# Side-chain changes in a minibinder for a Nocardioides nuclear transport factor 2 family protein

Target, a nuclear transport factor 2 family protein from Nocardioides: MTLSGDDRLALHDLVARYAALVDARDFTAVGELFTPDAVLRTPAPPSELAPVNRLSGRTSIITELQRLEGFKATFHGILGVVLDPAGSDADAATAEADAQARGTVAGVAHHVADTTDGPRDLVWHLRYRDRYQRNGGIWRFAERSITIATIETRALKRA

Starting minibinder, 68 residues: GYSKEELDEMRKELFAILEEFYEKFPQMADEEVLESGDISAISPDNVLYAAYNNFEFYKIYKKLLDSQ

Predicted structure:
Amino acid sequence: MTLSGDDRLALHDLVARYAALVDARDFTAVGELFTPDAVLRTPAPPSELAPVNRLSGRTSIITELQRLEGFKATFHGILGVVLDPAGSDADAATAEADAQARGTVAGVAHHVADTTDGPRDLVWHLRYRDRYQRNGGIWRFAERSITIATIETRALKRA
Amino acid sequence: GYSKEELDEMRKELFAILEEFYEKFPQMADEEVLESGDISAISPDNVLYAAYNNFEFYKIYKKLLDSQ
């Protein structure tokens, strides 16, 4: 099975909307990017960079992402998107999906805070492992697993 | 601005959150920082990691920072 050009464009848009809406703090709109029973898996830095936490359903996902309001600002960049057709029997058993896909997304997240030493940035290079579903012509995240590949902090001259 | 009493309560709350963070991540812990009660003693790295760990941390930290 192949993804159509229109499906690929919609999935690129979906991935970009997650980043933009999180940074805009529109967490209700972020929640709508997920299926009602979707799963988000998140790391627990600094000690656990693998996706050790599991959040199920829109309410839990929104609550987890709202933690980012604890920073002055965040900036999520998309570095690359690889999309593949889904082929798992478990995915095919989802009765309401009219199509499925998987994504491997490279990203970067910046988290800005003022400190006694000036503004600082907590930088993550991220690997996302995504599963997507299309229902009624609308693509949503069914699952997103977030791995921190690299983590550092850095000084900023202005923020 | 905040009264001295309000700032003292904010410091107590902040350092209680920081202590919980140190218990969860002992590799980041610094007992002298806890004993100081001084936000200037908290490393910039720990500000960022504590803020991610508990979203209330930066909210309080910023109020104290702006009051110095």
């Amino acid at each position: 099975m192949t993804l159509s050009g229109d499906d690929r464009l919609a999935l690129h848009d979906l991935v970009a909307r997650y980043a933009a809406l999180v940074d805009a703090r529109d967490f209700t709109a972020v929640g709508e990017l997920f299926t009602p029973d979707a799963v988000l898996r998140t790391p627990a830095p600094p000690s656990e960079l693998a996706p050790v936490n599991r959040l199920s359903g829109r309410t839990s996902i929104i609550t987890e992402l709202q933690r980012l309001e604890g920073f002055k600002a965040t900036f999520h960049g998309i570095l690359g998107v690889v999309l593949d057709p889904a082929g798992s029997d478990a995915d095919a058993a989802t009765a309401e999906a009219d199509a499925q896909a998987r994504g491997t997304v490279a990203g970067v997240a910046h988290h800005v805070a003022d400190t006694t030493d000036g503004p600082r940035d907590l930088v993550w290079h991220l690997r996302y492992r995504d599963r997507y579903q299309r229902n009624g012509g609308i693509w949503r995240f069914a699952e997103r697993s977030i791995t921190i590949a690299t983590i550092e902090t850095r000084a900023l001259k202005r923020a | 601005g905040y009264s001295k009493e309000e700032l003292d309560e904010m410091r107590k709350e902040l350092f209680a959150i920081l202590e919980e963070f140190y218990e969860k991540f002992p590799q980041m812990a610094d007992e002298e920082v806890l004993e100081s009660g001084d936000i200037s003693a908290i490393s910039p790295d720990n500000v960022l990691y504590a803020a991610y760990n508990n979203f209330e941390f930066y909210k309080i930290y910023k109020k104290l920072l702006d009051s110095q």

The site on the target comprises a proline-rich loop (Pro43 to Ser47), a helix and adjoining loop bearing Arg67, Leu68 and Phe71, and a polar loop (Thr115 to Asp117). Strands contribute Ala113, Asp114, Arg120, Leu122, Trp124, Ile151 and Thr153. The binder meets this surface mainly through helices 3 and 4 and its loops.

All structures and effects on binding described here are inferred by computation, not measured. Each mutant is built on and compared with the reference, the best design up to that point. Changes are always in the binder, and they carry forward only when a mutant becomes the reference.

## 1. S40D

Ser40, in a binder loop, only grazes target Thr116. The mutant is about level with the reference by the score and is not kept. Asp40 makes equally marginal contact, which may be why the added charge matters little.

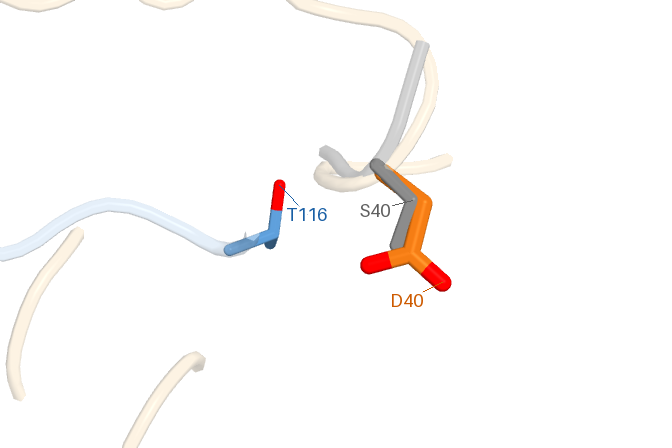
S40D near target Thr116, with the old side chain in gray, the new one in orange and the target in blue. Each close-up shows one of several predicted models, with close polar atoms joined by dashes; the text goes by what most predictions agree on, which may be fewer bonds.

## 2. L48Y

Leu48 of helix 3 rests against target Arg120, Leu122 and Thr153. The change is predicted to destabilize the complex greatly. Tyr48 reaches additional target residues, including Phe71 and Ala113, and hydrogen-bonds to the target backbone from Arg120 to Leu122. However, binder Phe25 loses target Pro45 and Ser47, and binder Pro44 loses target Asp117. The larger side chain probably makes its own contacts at the expense of the surrounding fit.

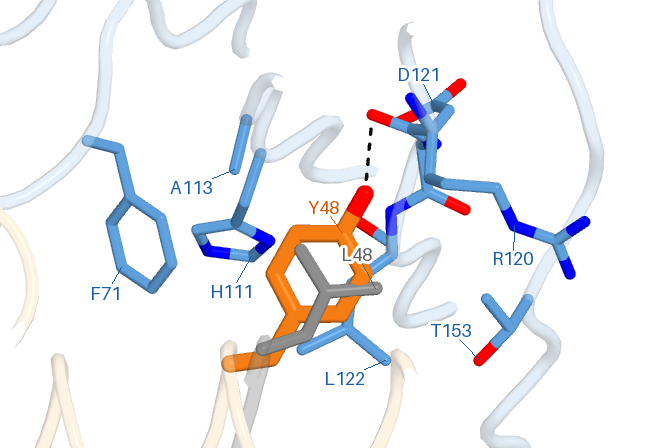
L48Y among target residues including Phe71, Ala113, Arg120, Leu122 and Thr153.

## 3. Y61K and L65I

On helix 4, Tyr61 lies against target Thr115 and hydrogen-bonds to the backbone of target Thr116, while Leu65 covers target Asp114 to Thr116. By the model, this mutant is far less likely to bind. It cannot be placed reliably on the target, so its contacts are unknown. Loss of the tyrosine's contacts, or a β-branched residue in the helix, could be responsible.

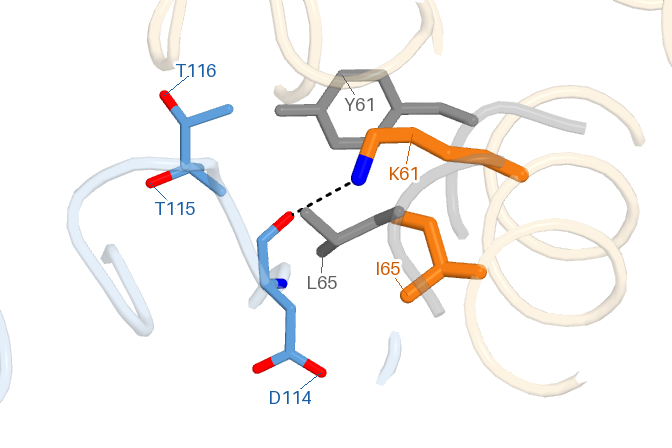
Y61K and L65I beside target Asp114, Thr115 and Thr116.

## 4. Q27S, S40V and D45S

In the binder loops, Gln27 brushes target Pro46 and Ser47, and Ser40 brushes target Thr116. Asp45 of helix 3 forms a salt bridge with target Arg120 and a hydrogen bond with target Thr153. The mutant is far inferior by the score, and no dependable bound arrangement emerges. Removing the Asp45 carboxylate is a plausible cause, although the three changes cannot be separated.

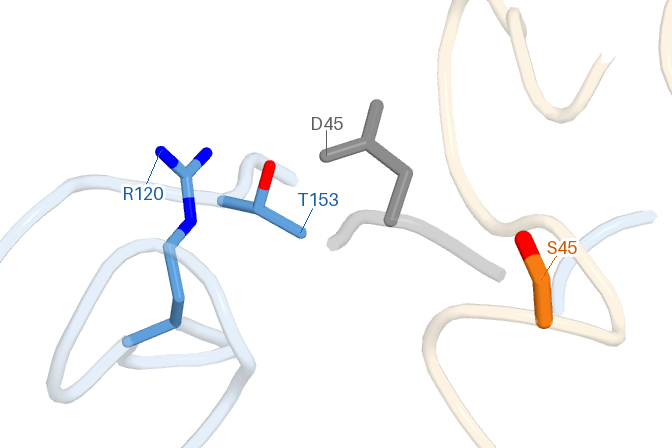
D45S near target Arg120 and Thr153, with the mutant superimposed on the reference pose.

## 5. F25A and Y52L

Loop residue Phe25 covers target Pro45, Pro46 and Ser47. Tyr52 of helix 3 nestles among target Pro45, Arg67, Leu68, Phe71 and Trp124. Together the changes are predicted to destabilize the complex. Ala25 scarcely reaches target Pro46, and Leu52 keeps the backbone hydrogen bond to target Arg67 but no longer packs against that residue or target Leu68. The salt bridge of binder Asp45 also disappears. Reduced contact at either position may explain the result.

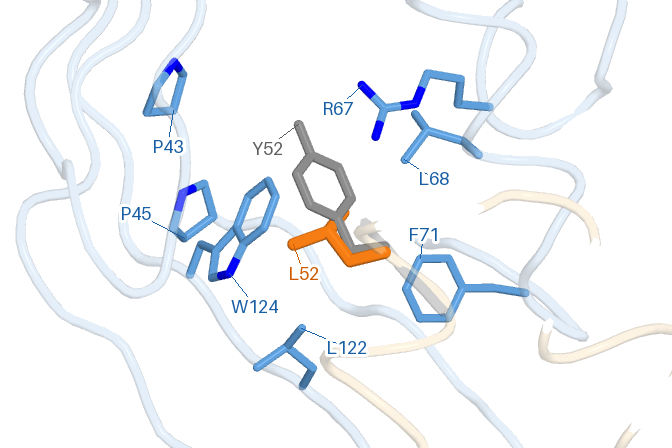
Y52L among target residues including Pro45, Arg67, Leu68, Phe71 and Trp124.

## 6. I39N, A51F and Y61W

Loop residue Ile39 touches target Thr116, and Ala51 of helix 3 touches target Phe71. Tyr61 engages target Thr115 and the backbone of target Thr116. The model finds this mutant much less likely to bind and gives no trustworthy placement for it. Two positions gain bulk and may crowd the interface, while a third loses a hydrophobic side chain, but no single change can be blamed.

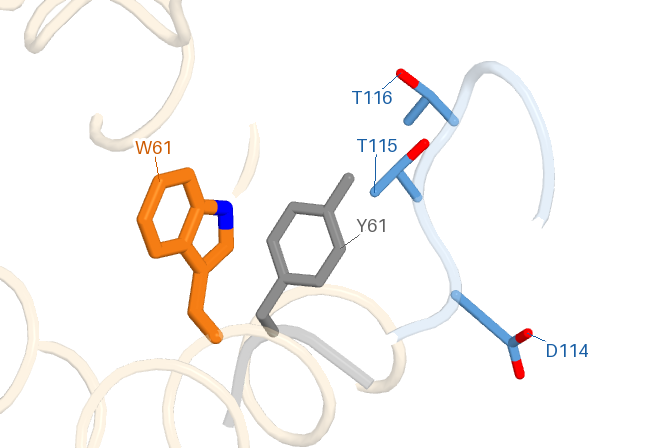
Y61W beside target Asp114, Thr115 and Thr116, with the mutant superimposed on the reference pose.

## 7. Y49L

Tyr49 of helix 3 spans target Pro46, Leu122, Ile151 and Thr153. By the score, the mutant is inferior to the reference. Leu49 retains only target Leu122, and neighboring binder Leu48 loses target Thr153. Leucine apparently gives up the reach of the ring without offering anything, such as a polar group, in return.

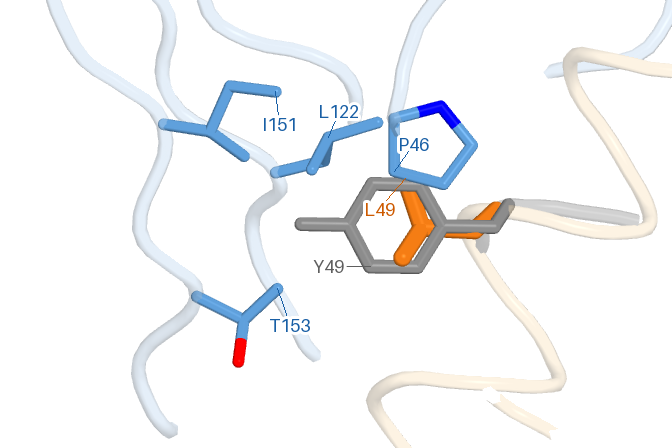
Y49L near target Pro46, Leu122, Ile151 and Thr153.

## 8. V47A

Val47 of helix 3 sits against target Thr115. A large destabilization of the complex is predicted. Ala47 has no persistent contact with the target, and binder Ala51, one turn along the helix, loses target Phe71. The two methyl groups removed probably help to seat helix 3, which would make this valine more important than its modest contact suggests.

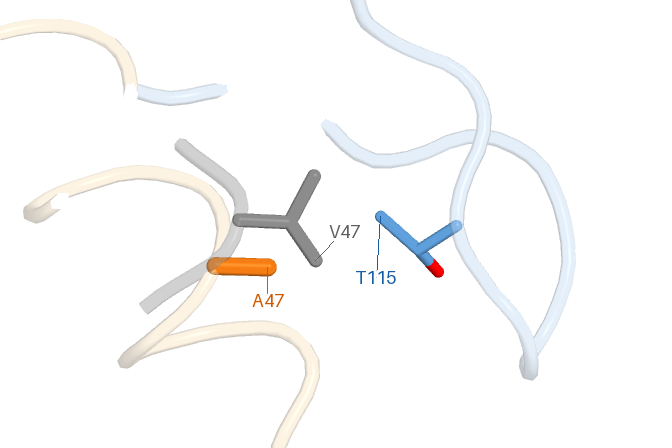
V47A beside target Thr115.

## 9. Y49N and A51S

On helix 3, Tyr49 stretches from target Pro46 to target Leu122, Ile151 and Thr153, and Ala51 meets target Phe71. The mutant is superior by the score and becomes the reference. Asn49 touches only target Pro46, and Ser51 makes no lasting contact. Elsewhere, binder Leu48 gains target Ala113, and binder Asn53 hydrogen-bonds to the backbone of target Pro45. Binder Asp45 loses its salt bridge, and binder Phe55 leaves target Arg67.

The altered residues' own contacts do not explain the gain. Helix 3 may settle differently with these small polar side chains, but neither change is tested alone.

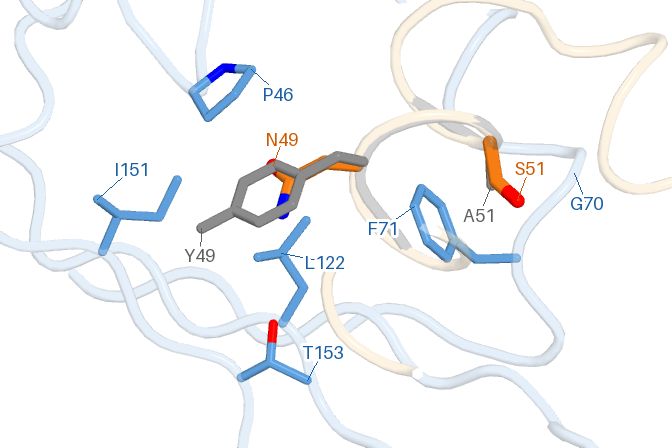
Y49N and A51S near target residues including Pro46, Phe71, Leu122, Ile151 and Thr153.

## 10. F25N

Phe25 lies over the target's proline-rich loop, from Pro45 to Ser47. The change is predicted to stabilize the complex and is carried forward. Asn25 stays against target Pro46 and hydrogen-bonds to both the backbone and the side chain of target Ser47. Binder Gln27 also gains a hydrogen bond to that serine. An amide probably suits this spot because it can satisfy polar groups that a phenyl ring merely covers.

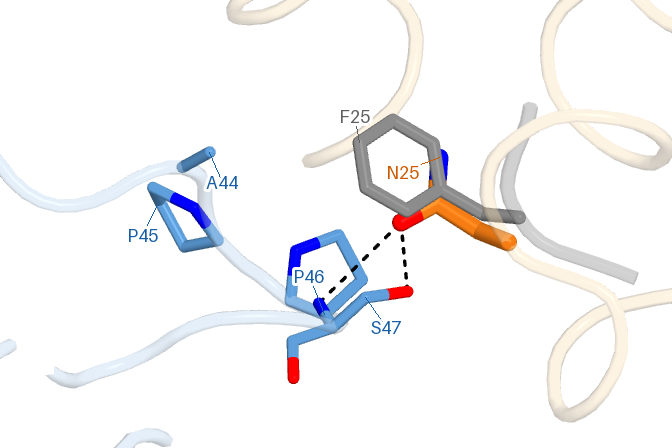
F25N beside target Ala44, Pro45, Pro46 and Ser47.

## 11. N25I, V47L and F55N

Asn25 hydrogen-bonds to target Ser47, Val47 touches target Thr115, and Phe55 of helix 4 now rests on target Gly70. This mutant is less likely to bind than the reference, according to the model. Ile25 keeps target Pro46, but the hydrogen bonds to target Ser47 vanish, including that from binder Gln27. Leu47 still meets target Thr115, and Asn55 contacts target Arg67. Binder Tyr58 gains target Gly70 to Lys72, while binder Phe21 and Pro44 lose contacts. The missing hydrogen bonds are a likely cost, although the other changes may contribute.

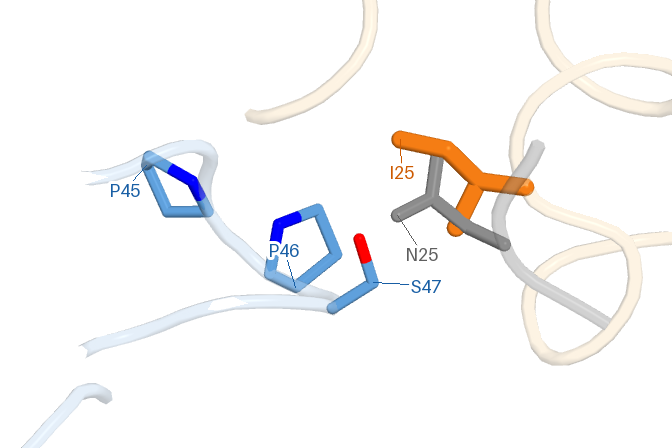
N25I beside target Pro45, Pro46 and Ser47.

## 12. V33A

Val33 lies in helix 2 and has no sustained contact with the target. The predicted stability of the complex is essentially unchanged, and the reference stands. Ala33 likewise stays clear of the target, consistent with a position that has little influence on the interface.

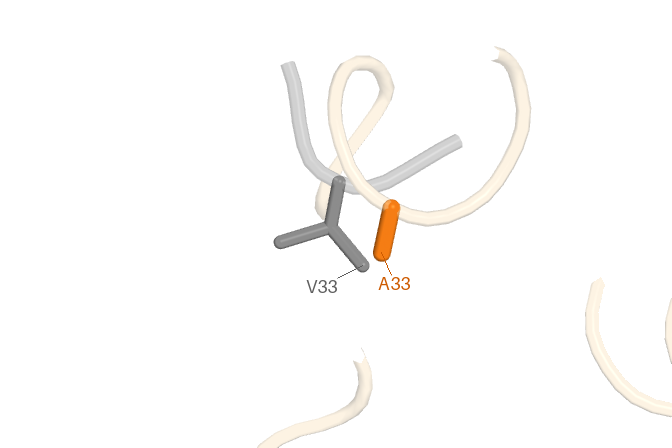
V33A, with no target residue near enough to be shown.

## 13. M10L, N25F and N49Y

Met10 of helix 1 is outside the interface. Asn25 and Asn49 both touch target Pro46, and Asn25 also hydrogen-bonds to target Ser47. The score rates the mutant as far inferior. Leu10 remains outside the interface, Phe25 covers target Pro46 and Ser47 without hydrogen bonds, and Tyr49 meets target Pro45, Pro46 and Leu122. Binder Gln27 loses its bond to target Ser47, binder Phe21 loses target Pro46, and binder Leu48 loses target Ala113. Restoring both rings appears to undo the arrangement reached in mutants 9 and 10, though an effect of M10L is not excluded.

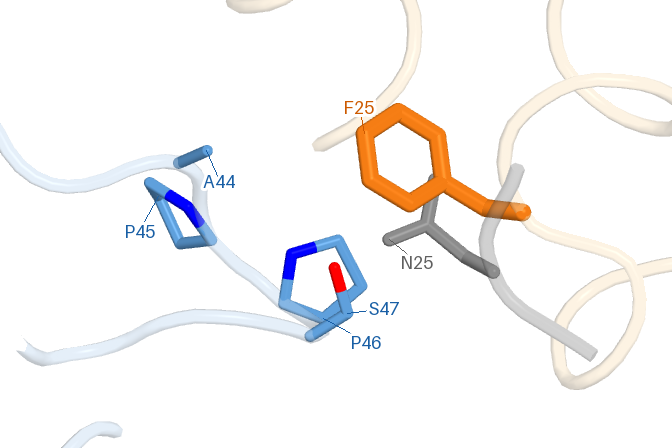
N25F beside target Ala44, Pro45, Pro46 and Ser47.

## 14. N53E

In the current reference, Asn53 of helix 3 makes only glancing contact with target Arg67. By the model, the mutant is about as likely to bind, and it is not retained. Glutamate could in principle pair with the arginine, but Glu53 also just skims it and forms no salt bridge, which probably accounts for the neutral result.

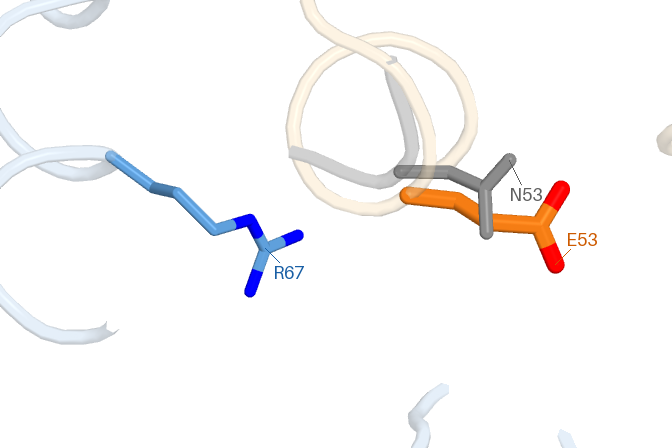
N53E near target Arg67.

## 15. Q27E, V33A and F55P

Gln27 touches and hydrogen-bonds to target Ser47, Val33 is off the interface, and Phe55 lies on target Gly70. The combination is predicted to stabilize the complex, and all three changes enter the reference. Glu27 preserves the contacts with target Ser47, Ala33 makes none, and Pro55 rests against target Arg67.

A carboxylate may accept the serine's hydrogen bond more strongly than an amide does, and proline may stiffen the beginning of helix 4. Because V33A alone is neutral, the gain more probably comes from one or both of the other changes.

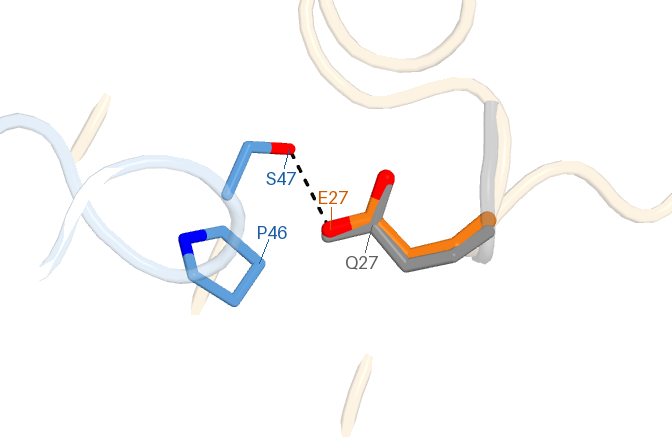
Q27E beside target Pro46 and Ser47.

## 16. N25F and E27Q

Asn25 and Glu27 both hydrogen-bond to target Ser47, and Asn25 also touches target Pro46. Returning them to their starting identities gives a mutant that is inferior by the score. Phe25 again covers target Pro45 to Ser47, while Gln27 hardly reaches the loop, and neither forms a hydrogen bond to it. This agrees with mutant 10 in suggesting that polar pairing here is worth more than aromatic coverage.

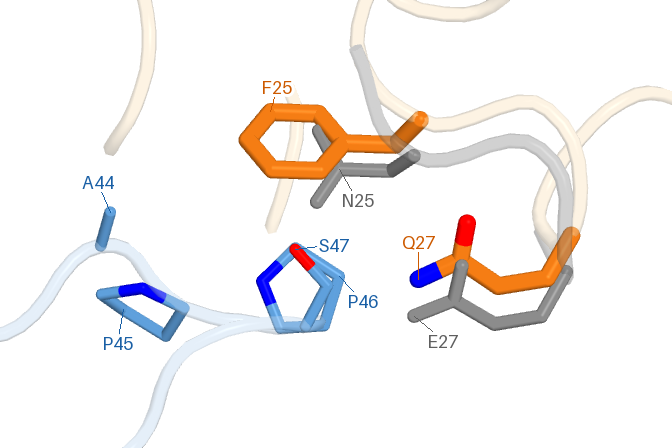
N25F and E27Q beside target Ala44, Pro45, Pro46 and Ser47.

## 17. E27A and Y61R

Glu27 hydrogen-bonds to target Ser47, and Tyr61 lies on target Thr115 while bonding to the backbone of target Thr116. The changes are predicted to destabilize the complex severely. Ala27 loses contact with the target, and Arg61 exchanges the tyrosine's contacts for a hydrogen bond to the backbone of target Asp114. Binder Ile39 and Ser40 lose target Thr116, and binder Pro44 loses target Asp117. The mutant seems to loosen its hold on two target loops at once, and the share due to each change is unknown.

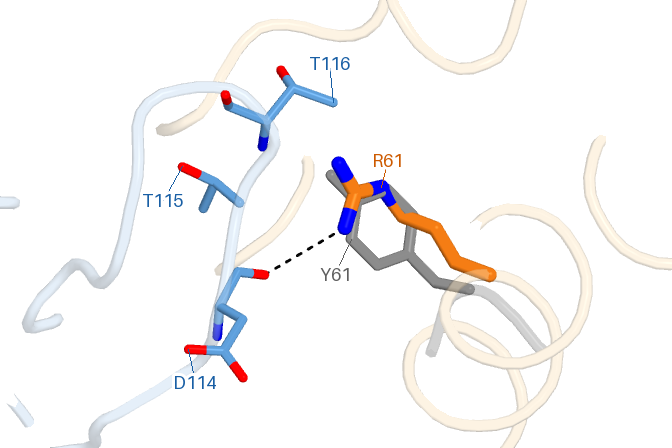
Y61R beside target Asp114, Thr115 and Thr116.

## Final design

The best design is mutant 15: GYSKEELDEMRKELFAILEEFYEKNPEMADEEALESGDISAISPDNVLNASYNNPEFYKIYKKLLDSQ

It carries F25N, Q27E, V33A, Y49N, A51S and F55P. It is far superior to the starting minibinder by the score, and its interface is predicted with confidence.

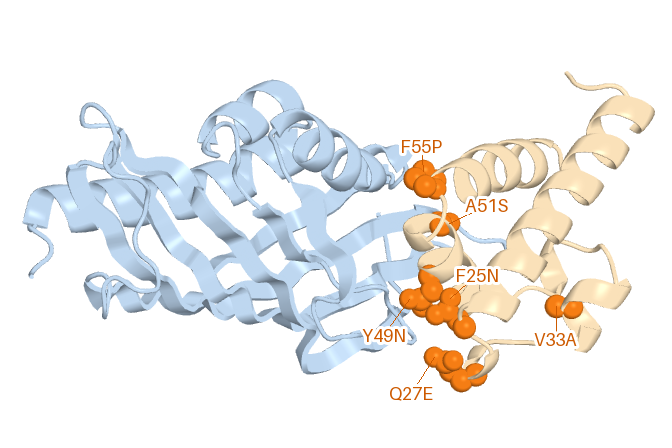
The final complex, with the target in pale blue, the binder in pale orange and side chains that differ from the start as orange spheres.

## What the predictions favor

At the center of the interface, the predictions favor closely fitted hydrophobic side chains on binder helix 3. Val47 sits on target Thr115, and Leu48 lies among target Phe71, Ala113, Arg120 and Leu122. Shrinking the first to alanine or enlarging the second to tyrosine is very costly in the model. The ring of binder Tyr52 reaches target Pro45, Arg67, Leu68, Phe71 and Trp124 and appears worth keeping, as does binder Asp45, which hydrogen-bonds to target Thr153.

Along target Asp114 to Thr116, the favored design retains binder Tyr58 and Tyr61 for hydrogen bonds to the backbone, Lys62 for a salt bridge, and Ile39 and Leu65 for packing. Every mutant that replaces Tyr61 fares far worse, although each also carries other changes.

At the target's proline-rich loop, the predictions favor polar binder residues: Asn25 and Glu27 bonded to target Ser47, and Asn49, introduced together with Ser51, against target Pro46. Proline is accommodated at binder position 55, and the single changes at positions 33, 40 and 53 make little difference. The choices to avoid are nonpolar residues at binder position 25, leucine at 49, and added bulk that wins local contacts while displacing the rest of the interface.